The target is the endoribonuclease YoeB from a bacterium of the Terrabacteria group. The site is largely helical, with a strand and nearby loops contributing, and the binder is a 121-residue nanobody.

Target sequence: MSYYSVLIKNSAKSDLKKINKSHLKEQFLNVVETLKIDPYEPSQSFEKLQPKHLGRYSRRINHQHRVVYTVDDEKREVYIFSTWSHYE

Starting nanobody: QVQLQESGGGLVQPGGSLRLSCAASGFTVSKSVMYWVRQAPEKGLEWVSTIGAGDGKTYYKESVKGRFTVSRDNAKNTLYLQMNSLKPEDAAQYYCATLTLQEDGSISEYRGQGTQVTVSS

All structures and binding outcomes here were predicted, not measured. Numbering runs sequentially along each chain rather than following an antibody scheme.

In the starting model, the nanobody's CDR3 placed Leu101 among target Leu16, Ile19, Asn20, Lys25 and Phe28, and Ile107 against target Ile8, Phe28 and Val32. Binder Val33, Tyr35, Thr50 and Leu99 surrounded target Glu33, while framework Trp47 rested on target Tyr3 and Ile37. Each variant was made from the best design so far, called the parent sequence.

## Tyr35Pro/Thr50Gln

The sequence containing Tyr35Pro/Thr50Gln was predicted to bind more loosely than the parent. In CDR1, proline still touched target Glu33 but no longer reached Tyr3. In CDR2, glutamine lost threonine's hydrogen bond to Glu33. A new salt bridge between binder Glu109 and target Lys36 apparently did not compensate.

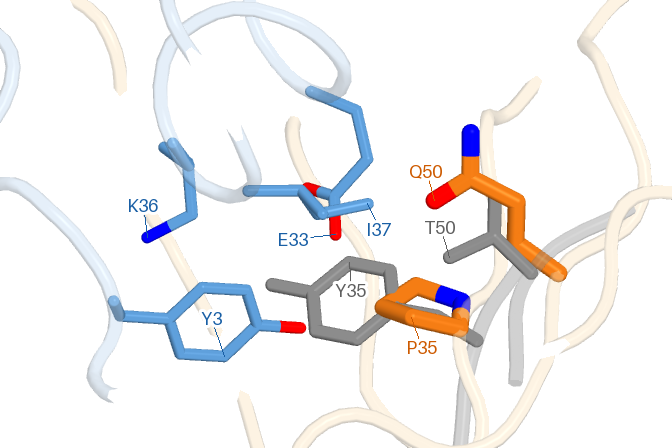
Tyr35Pro/Thr50Gln, with old side chains in gray, new ones in orange, and target Tyr3, Glu33, Lys36 and Ile37 in blue. Here and below, any dashes link polar atoms that lie close in one sampled model; the discussion ignores those that don't recur across predictions.

## Thr100Ile/Leu101Val

For the Thr100Ile/Leu101Val variant, predicted affinity fell. Val101 kept target Asn20 and Phe28 and made a backbone hydrogen bond to Asn20, but lost Leu16, Ile19 and Lys25. Ile100 found no lasting contact. The shorter reach at 101 is the likelier cause, though the mutations were not separated.

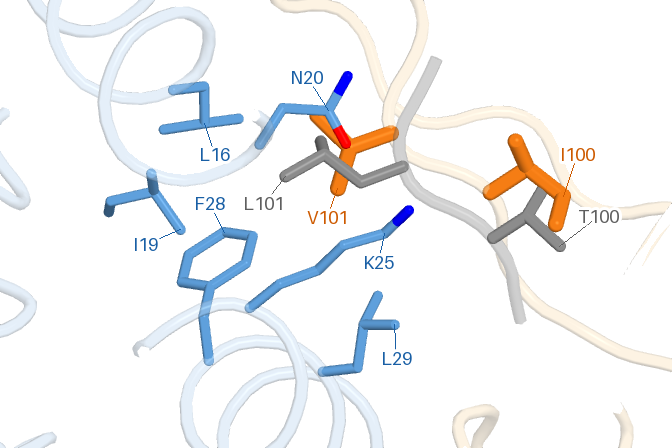
Thr100Ile/Leu101Val beside target Leu16, Ile19, Asn20, Lys25, Phe28 and Leu29.

## Val33Ile/Glu103Asp/Gly105Leu

Introducing Val33Ile/Glu103Asp/Gly105Leu weakened predicted binding. Leu105 lay against target Lys13, Leu16 and Lys17, which glycine had only grazed, but binder Leu101 lost target Ile19 and Lys25. Ile33 traded target Glu33 for Asn30, and Asp103 made no stable contact. Added bulk may have disturbed the existing fit.

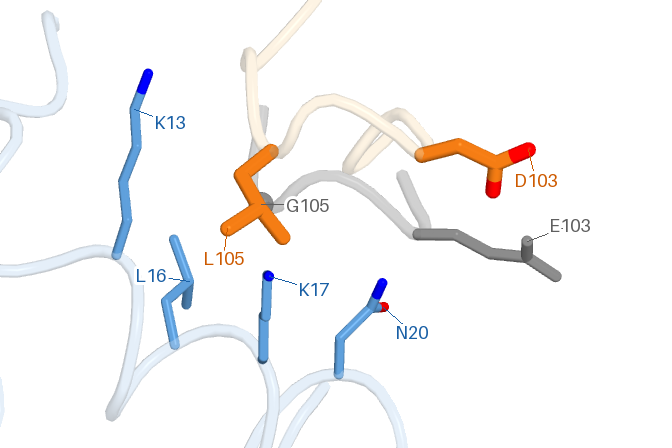
Gly105Leu and Glu103Asp near target Lys13, Leu16, Lys17 and Asn20.

## Thr58Lys/Gln102Asp

The computed verdict on Thr58Lys/Gln102Asp was a roughly equivalent binder, and the parent was retained. Neither residue at CDR2 position 58 engaged the target. Asp102 lost the backbone hydrogen bond to target Asn20, and binder Leu101 slipped off target Lys25, at little apparent cost.

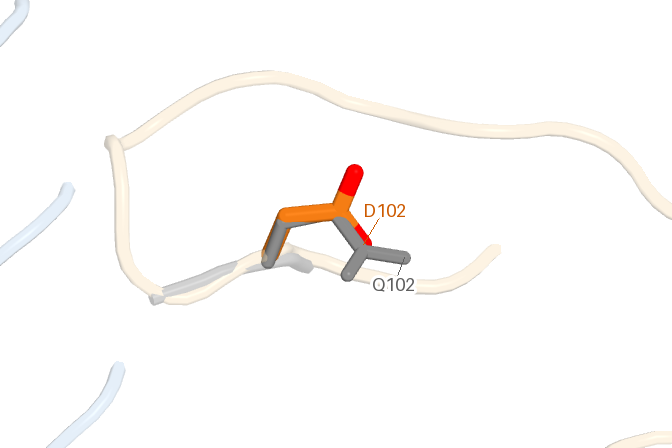
Gln102Asp, with no target residue near enough to be drawn.

## Leu101Asp

Leu101Asp was predicted to leave the nanobody far less able to bind. Leucine had covered target Leu16, Ile19 and Phe28 and their neighbours, whereas the aspartate variant could not be placed reliably on the target. This single mutation suggests that the patch cannot accommodate a short, charged side chain, which would be costly to strip of water.

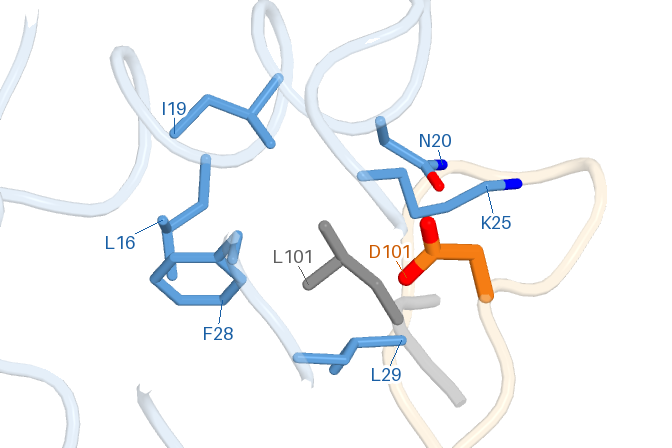
Leu101Asp laid onto the parent's pose, among target Leu16, Ile19, Asn20, Lys25, Phe28 and Leu29.

## Ile107Val

The sequence containing Ile107Val was modelled as binding about as tightly as the parent and was not kept. Valine held on to target Phe28 and exchanged Ile8 and Val32 for Leu29, while binder Leu101 lost target Leu16. This hydrophobic surface seemed to offer a slightly smaller side chain another way to sit.

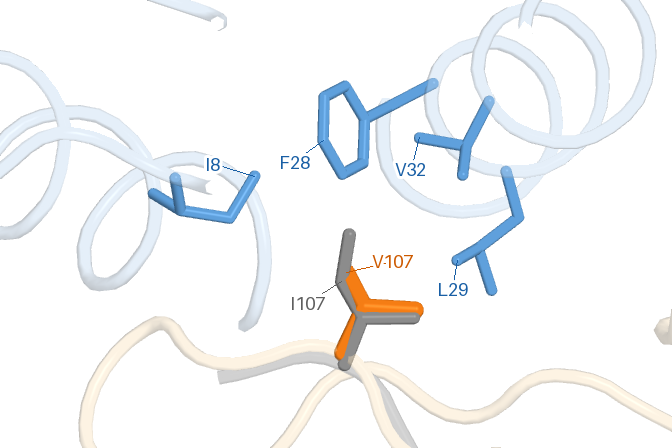
Ile107Val with target Ile8, Phe28, Leu29 and Val32.

## Tyr35Gly/Leu101Asn/Gly105Asp

For Tyr35Gly/Leu101Asn/Gly105Asp, predicted affinity fell sharply, and no dependable binding geometry emerged. The variant removed the ring that had met target Tyr3 and Glu33, put a small polar residue at 101 and added a charge at 105. Given Leu101Asp, the asparagine is a reasonable suspect, but any of the three could have contributed.

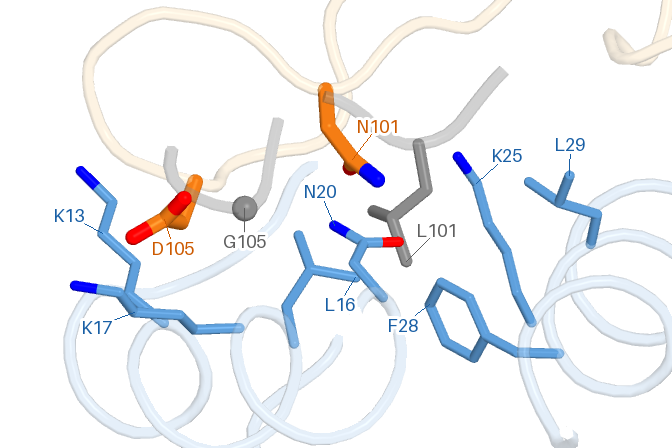
Leu101Asn and Gly105Asp with target residues including Lys13, Leu16, Lys17, Asn20 and Phe28.

## Tyr35Thr/Glu103Asp

With Tyr35Thr/Glu103Asp introduced, predicted binding improved, and this became the parent sequence. Thr35 gave up target Tyr3 but hydrogen-bonded to Glu33, which binder Thr50 released. Asp103 hydrogen-bonded to target Asn20, which the longer glutamate had only brushed, and binder Glu109 gained a salt bridge to target Lys36. Either mutation could explain the gain, although Asp103 had made no such bond alongside Val33Ile/Gly105Leu, so its role probably depended on context.

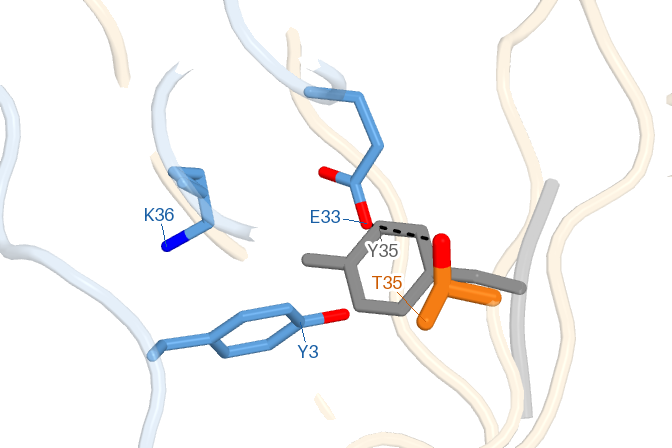
Tyr35Thr beside target Tyr3, Glu33 and Lys36.

## Val33Tyr/Asp103Glu

Val33Tyr/Asp103Glu came out of the prediction as a severely impaired binder. Tyr33 met target Asn30 and Glu33 but lost valine's contact with Leu29, and Glu103 gave up the hydrogen bond to target Asn20. Binder Thr35 also lost its bond to Glu33, and binder Ala53 left target Glu26. The large ring may have shifted the interface, compounding the reversion at 103.

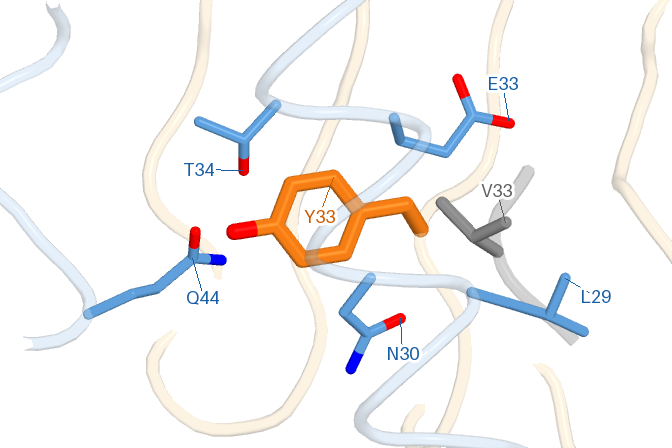
Val33Tyr with target Leu29, Asn30, Glu33, Thr34 and Gln44.

## Val33Leu/Ala53Tyr/Thr100Met

The Val33Leu/Ala53Tyr/Thr100Met variant was expected to be less able to bind. Leu33 added contact with target Asn30, and Tyr53 reached target Leu29, but the backbone hydrogen bond from position 53 to Asn30 disappeared. Met100 had no consistent partner. Larger side chains apparently brought no advantage against this stretch of helix.

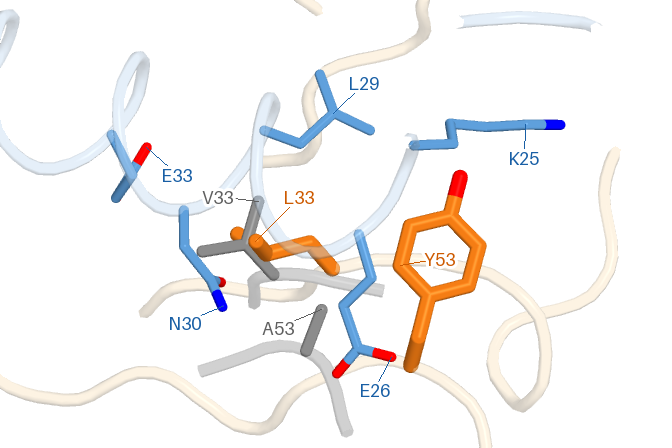
Ala53Tyr and Val33Leu near target Lys25, Glu26, Leu29, Asn30 and Glu33.

## Val33Leu/Gly105Arg/Ile107Arg

The sequence containing Val33Leu/Gly105Arg/Ile107Arg was predicted to bind far more loosely, and its placement was too uncertain to read contacts from. Judging by the parent, Arg107 would bring charge onto the hydrophobic target residues Ile8, Phe28 and Val32, and Arg105 would approach the like charges of target Lys13 and Lys17. Either could be unfavorable.

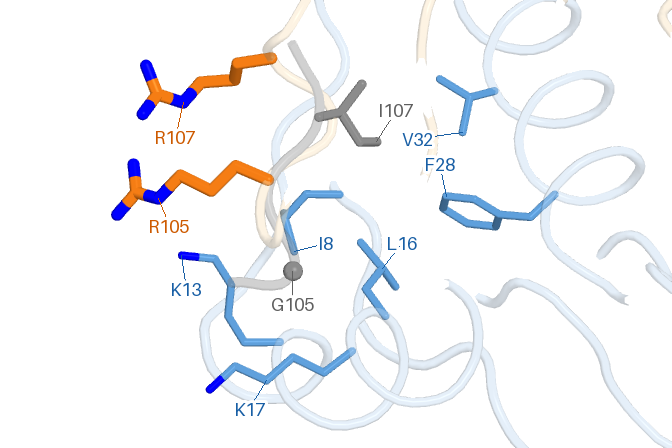
Ile107Arg and Gly105Arg laid onto the parent's pose, with target Ile8, Lys13, Leu16, Lys17, Phe28 and Val32.

## Gly52Leu

For the Gly52Leu variant, predicted affinity rose, and the mutation was carried forward. This CDR2 glycine had scarcely reached target Asn30, whereas leucine packed against both Asn30 and Glu33. Binder Thr50 regained its hydrogen bond to Glu33, and binder Val33 picked up Asn30. Filling unused space probably outweighed the losses, which included the salt bridge from binder Glu109 to target Lys36.

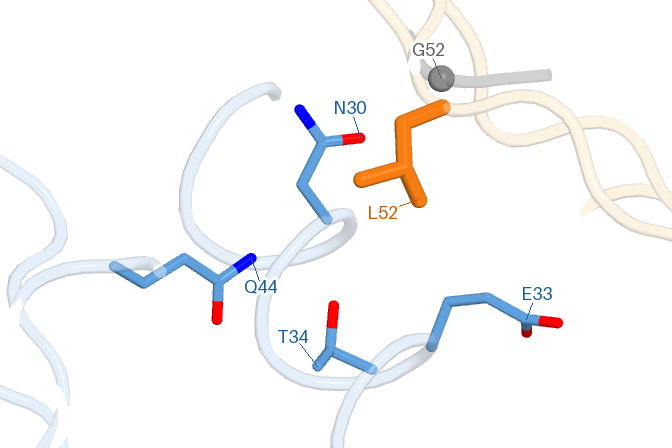
Gly52Leu with target Asn30, Glu33, Thr34 and Gln44.

## Thr35Lys/Leu99Lys/Leu101Thr

Introducing Thr35Lys/Leu99Lys/Leu101Thr greatly weakened predicted binding and left no trustworthy model of the complex. In the parent, Thr35 had hydrogen-bonded to target Glu33, and Leu99 had lain against Val32 and Glu33. Lysines might seem good partners for that glutamate, but any attraction was probably outweighed by losing both CDR3 leucines.

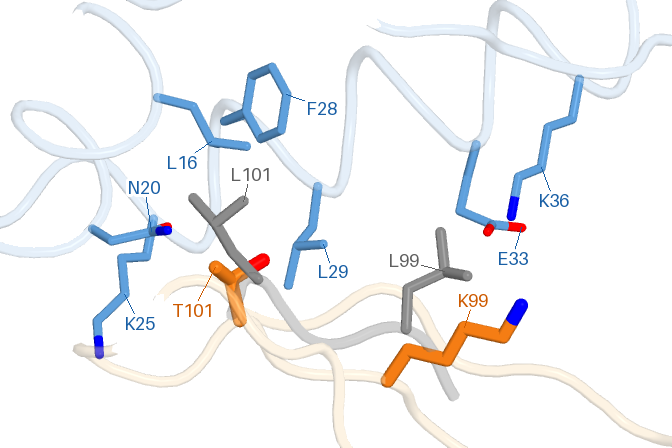
Leu101Thr and Leu99Lys with target residues including Leu16, Phe28, Leu29, Glu33 and Lys36.

## Leu101Tyr

The computed verdict on Leu101Tyr was a comparable binder, so the parent stood. Tyrosine retained target Asn20, Lys25, Phe28 and Leu29 while losing Leu16 and Ile19, and hydrogen bonds elsewhere to target Asn20, Glu26 and Glu33 lapsed. An aromatic ring seemingly supplied enough packing surface to replace leucine.

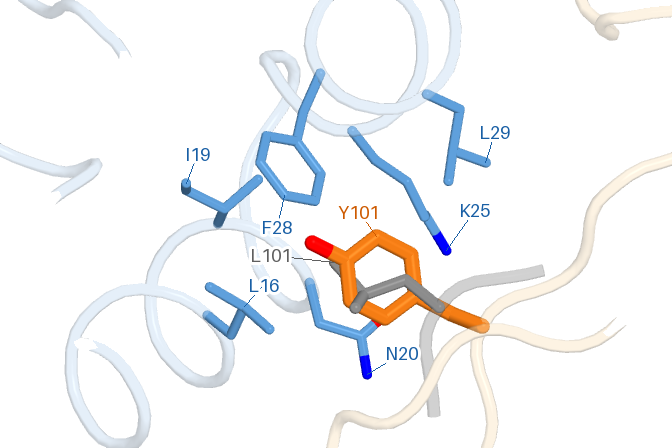
Leu101Tyr among target Leu16, Ile19, Asn20, Lys25, Phe28 and Leu29.

## Gln102Glu

Gln102Glu was predicted to leave the nanobody about as able to bind, and it was not adopted. Both residues hydrogen-bonded to target Asn20 through their backbone, which probably explains why the side chain's new charge mattered little.

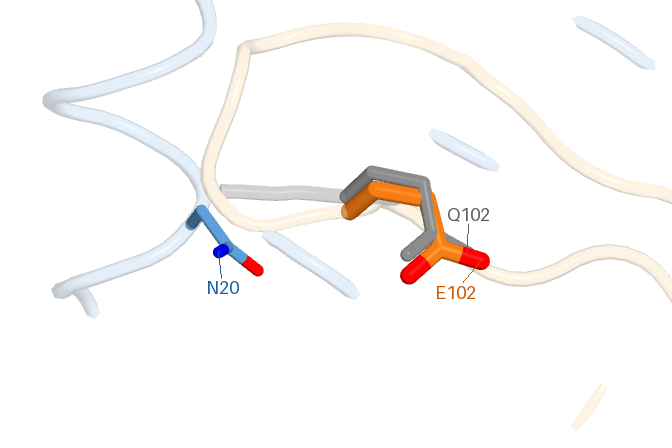
Gln102Glu beside target Asn20.

## Thr35Ser/Leu101His/Asp103Asn

The sequence containing Thr35Ser/Leu101His/Asp103Asn bound with essentially unchanged tightness in the prediction, leaving the parent in place. His101 preserved leucine's contacts and added a hydrogen bond to the backbone of target Leu16. Ser35 and Asn103 lost the bonds to target Glu33 and Asn20, respectively, while binder Tyr59 gained one to target Glu41. Gains and losses may have cancelled.

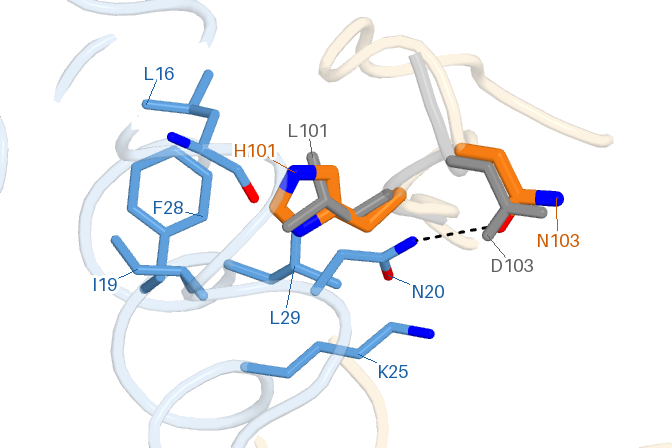
Leu101His and Asp103Asn with target Leu16, Ile19, Asn20, Lys25, Phe28 and Leu29.

## Thr35Tyr/Thr100Val/Ile107Val

For Thr35Tyr/Thr100Val/Ile107Val, predicted affinity rose, and the variant replaced the parent. The restored Tyr35 packed against target Glu33, to which threonine had hydrogen-bonded, and formed a hydrogen bond to target Lys36. Val100, like threonine, only skimmed target Leu29. Val107 kept target Ile8 and exchanged Phe28 and Val32 for Leu29, while binder Leu101 lost target Leu16 and Lys25. These mixed changes do not clearly explain the gain, and no single mutation can be credited.

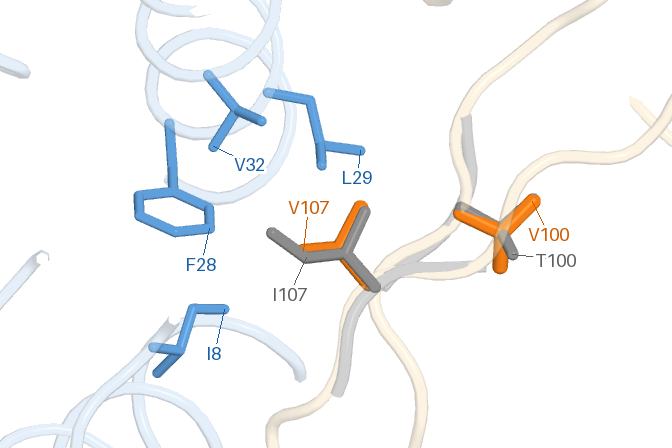
Ile107Val and Thr100Val near target Ile8, Phe28, Leu29 and Val32.

## The resulting design

That variant was the best overall, with a confidently modelled interface and far better predicted binding than the start. Because position 35 had returned to tyrosine, its net mutations were Gly52Leu/Thr100Val/Glu103Asp/Ile107Val.

Final nanobody: QVQLQESGGGLVQPGGSLRLSCAASGFTVSKSVMYWVRQAPEKGLEWVSTILAGDGKTYYKESVKGRFTVSRDNAKNTLYLQMNSLKPEDAAQYYCATLVLQDDGSVSEYRGQGTQVTVSS

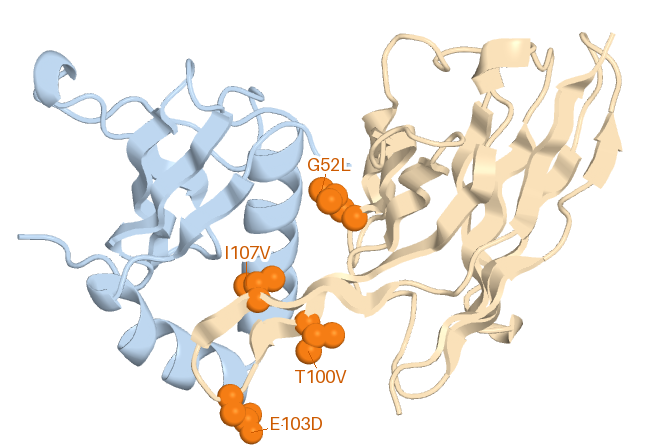
The whole final complex, with the target in pale blue, the binder in pale orange and side chains that differ from the start as orange spheres.

## What this target wants

The predictions favor a CDR3 that covers the hydrophobic surface around target Phe28 and Leu29. Binder position 101 appears to need a sizeable side chain that packs well: leucine served, tyrosine matched it, and histidine was tolerated in combination. Isoleucine or valine suited 107, and Leu99 covered target Val32 and Glu33. At the edge, target Asn20 took hydrogen bonds from binder Asp103 and the backbone of 102, whose side chain mattered little.

Around target Asn30 and Glu33, the models favor leucine at binder 52, the only improvement traced to a single mutation. The best design kept compact residues nearby, with Val33, Ala53 and a hydrogen-bonding Thr50, and both tyrosine and threonine at 35 appeared in improved variants. Binder Trp47 and Tyr59 covered target Ile37, and binder Lys57 paired with target Glu41, though those binder positions were never varied.

The predictions argue most directly against aspartate at binder 101. On the weaker evidence of combined mutations, they also disfavor other small residues there, positive charge at 99, 105 or 107, larger residues at 33 or 53, and proline, glycine or lysine at 35.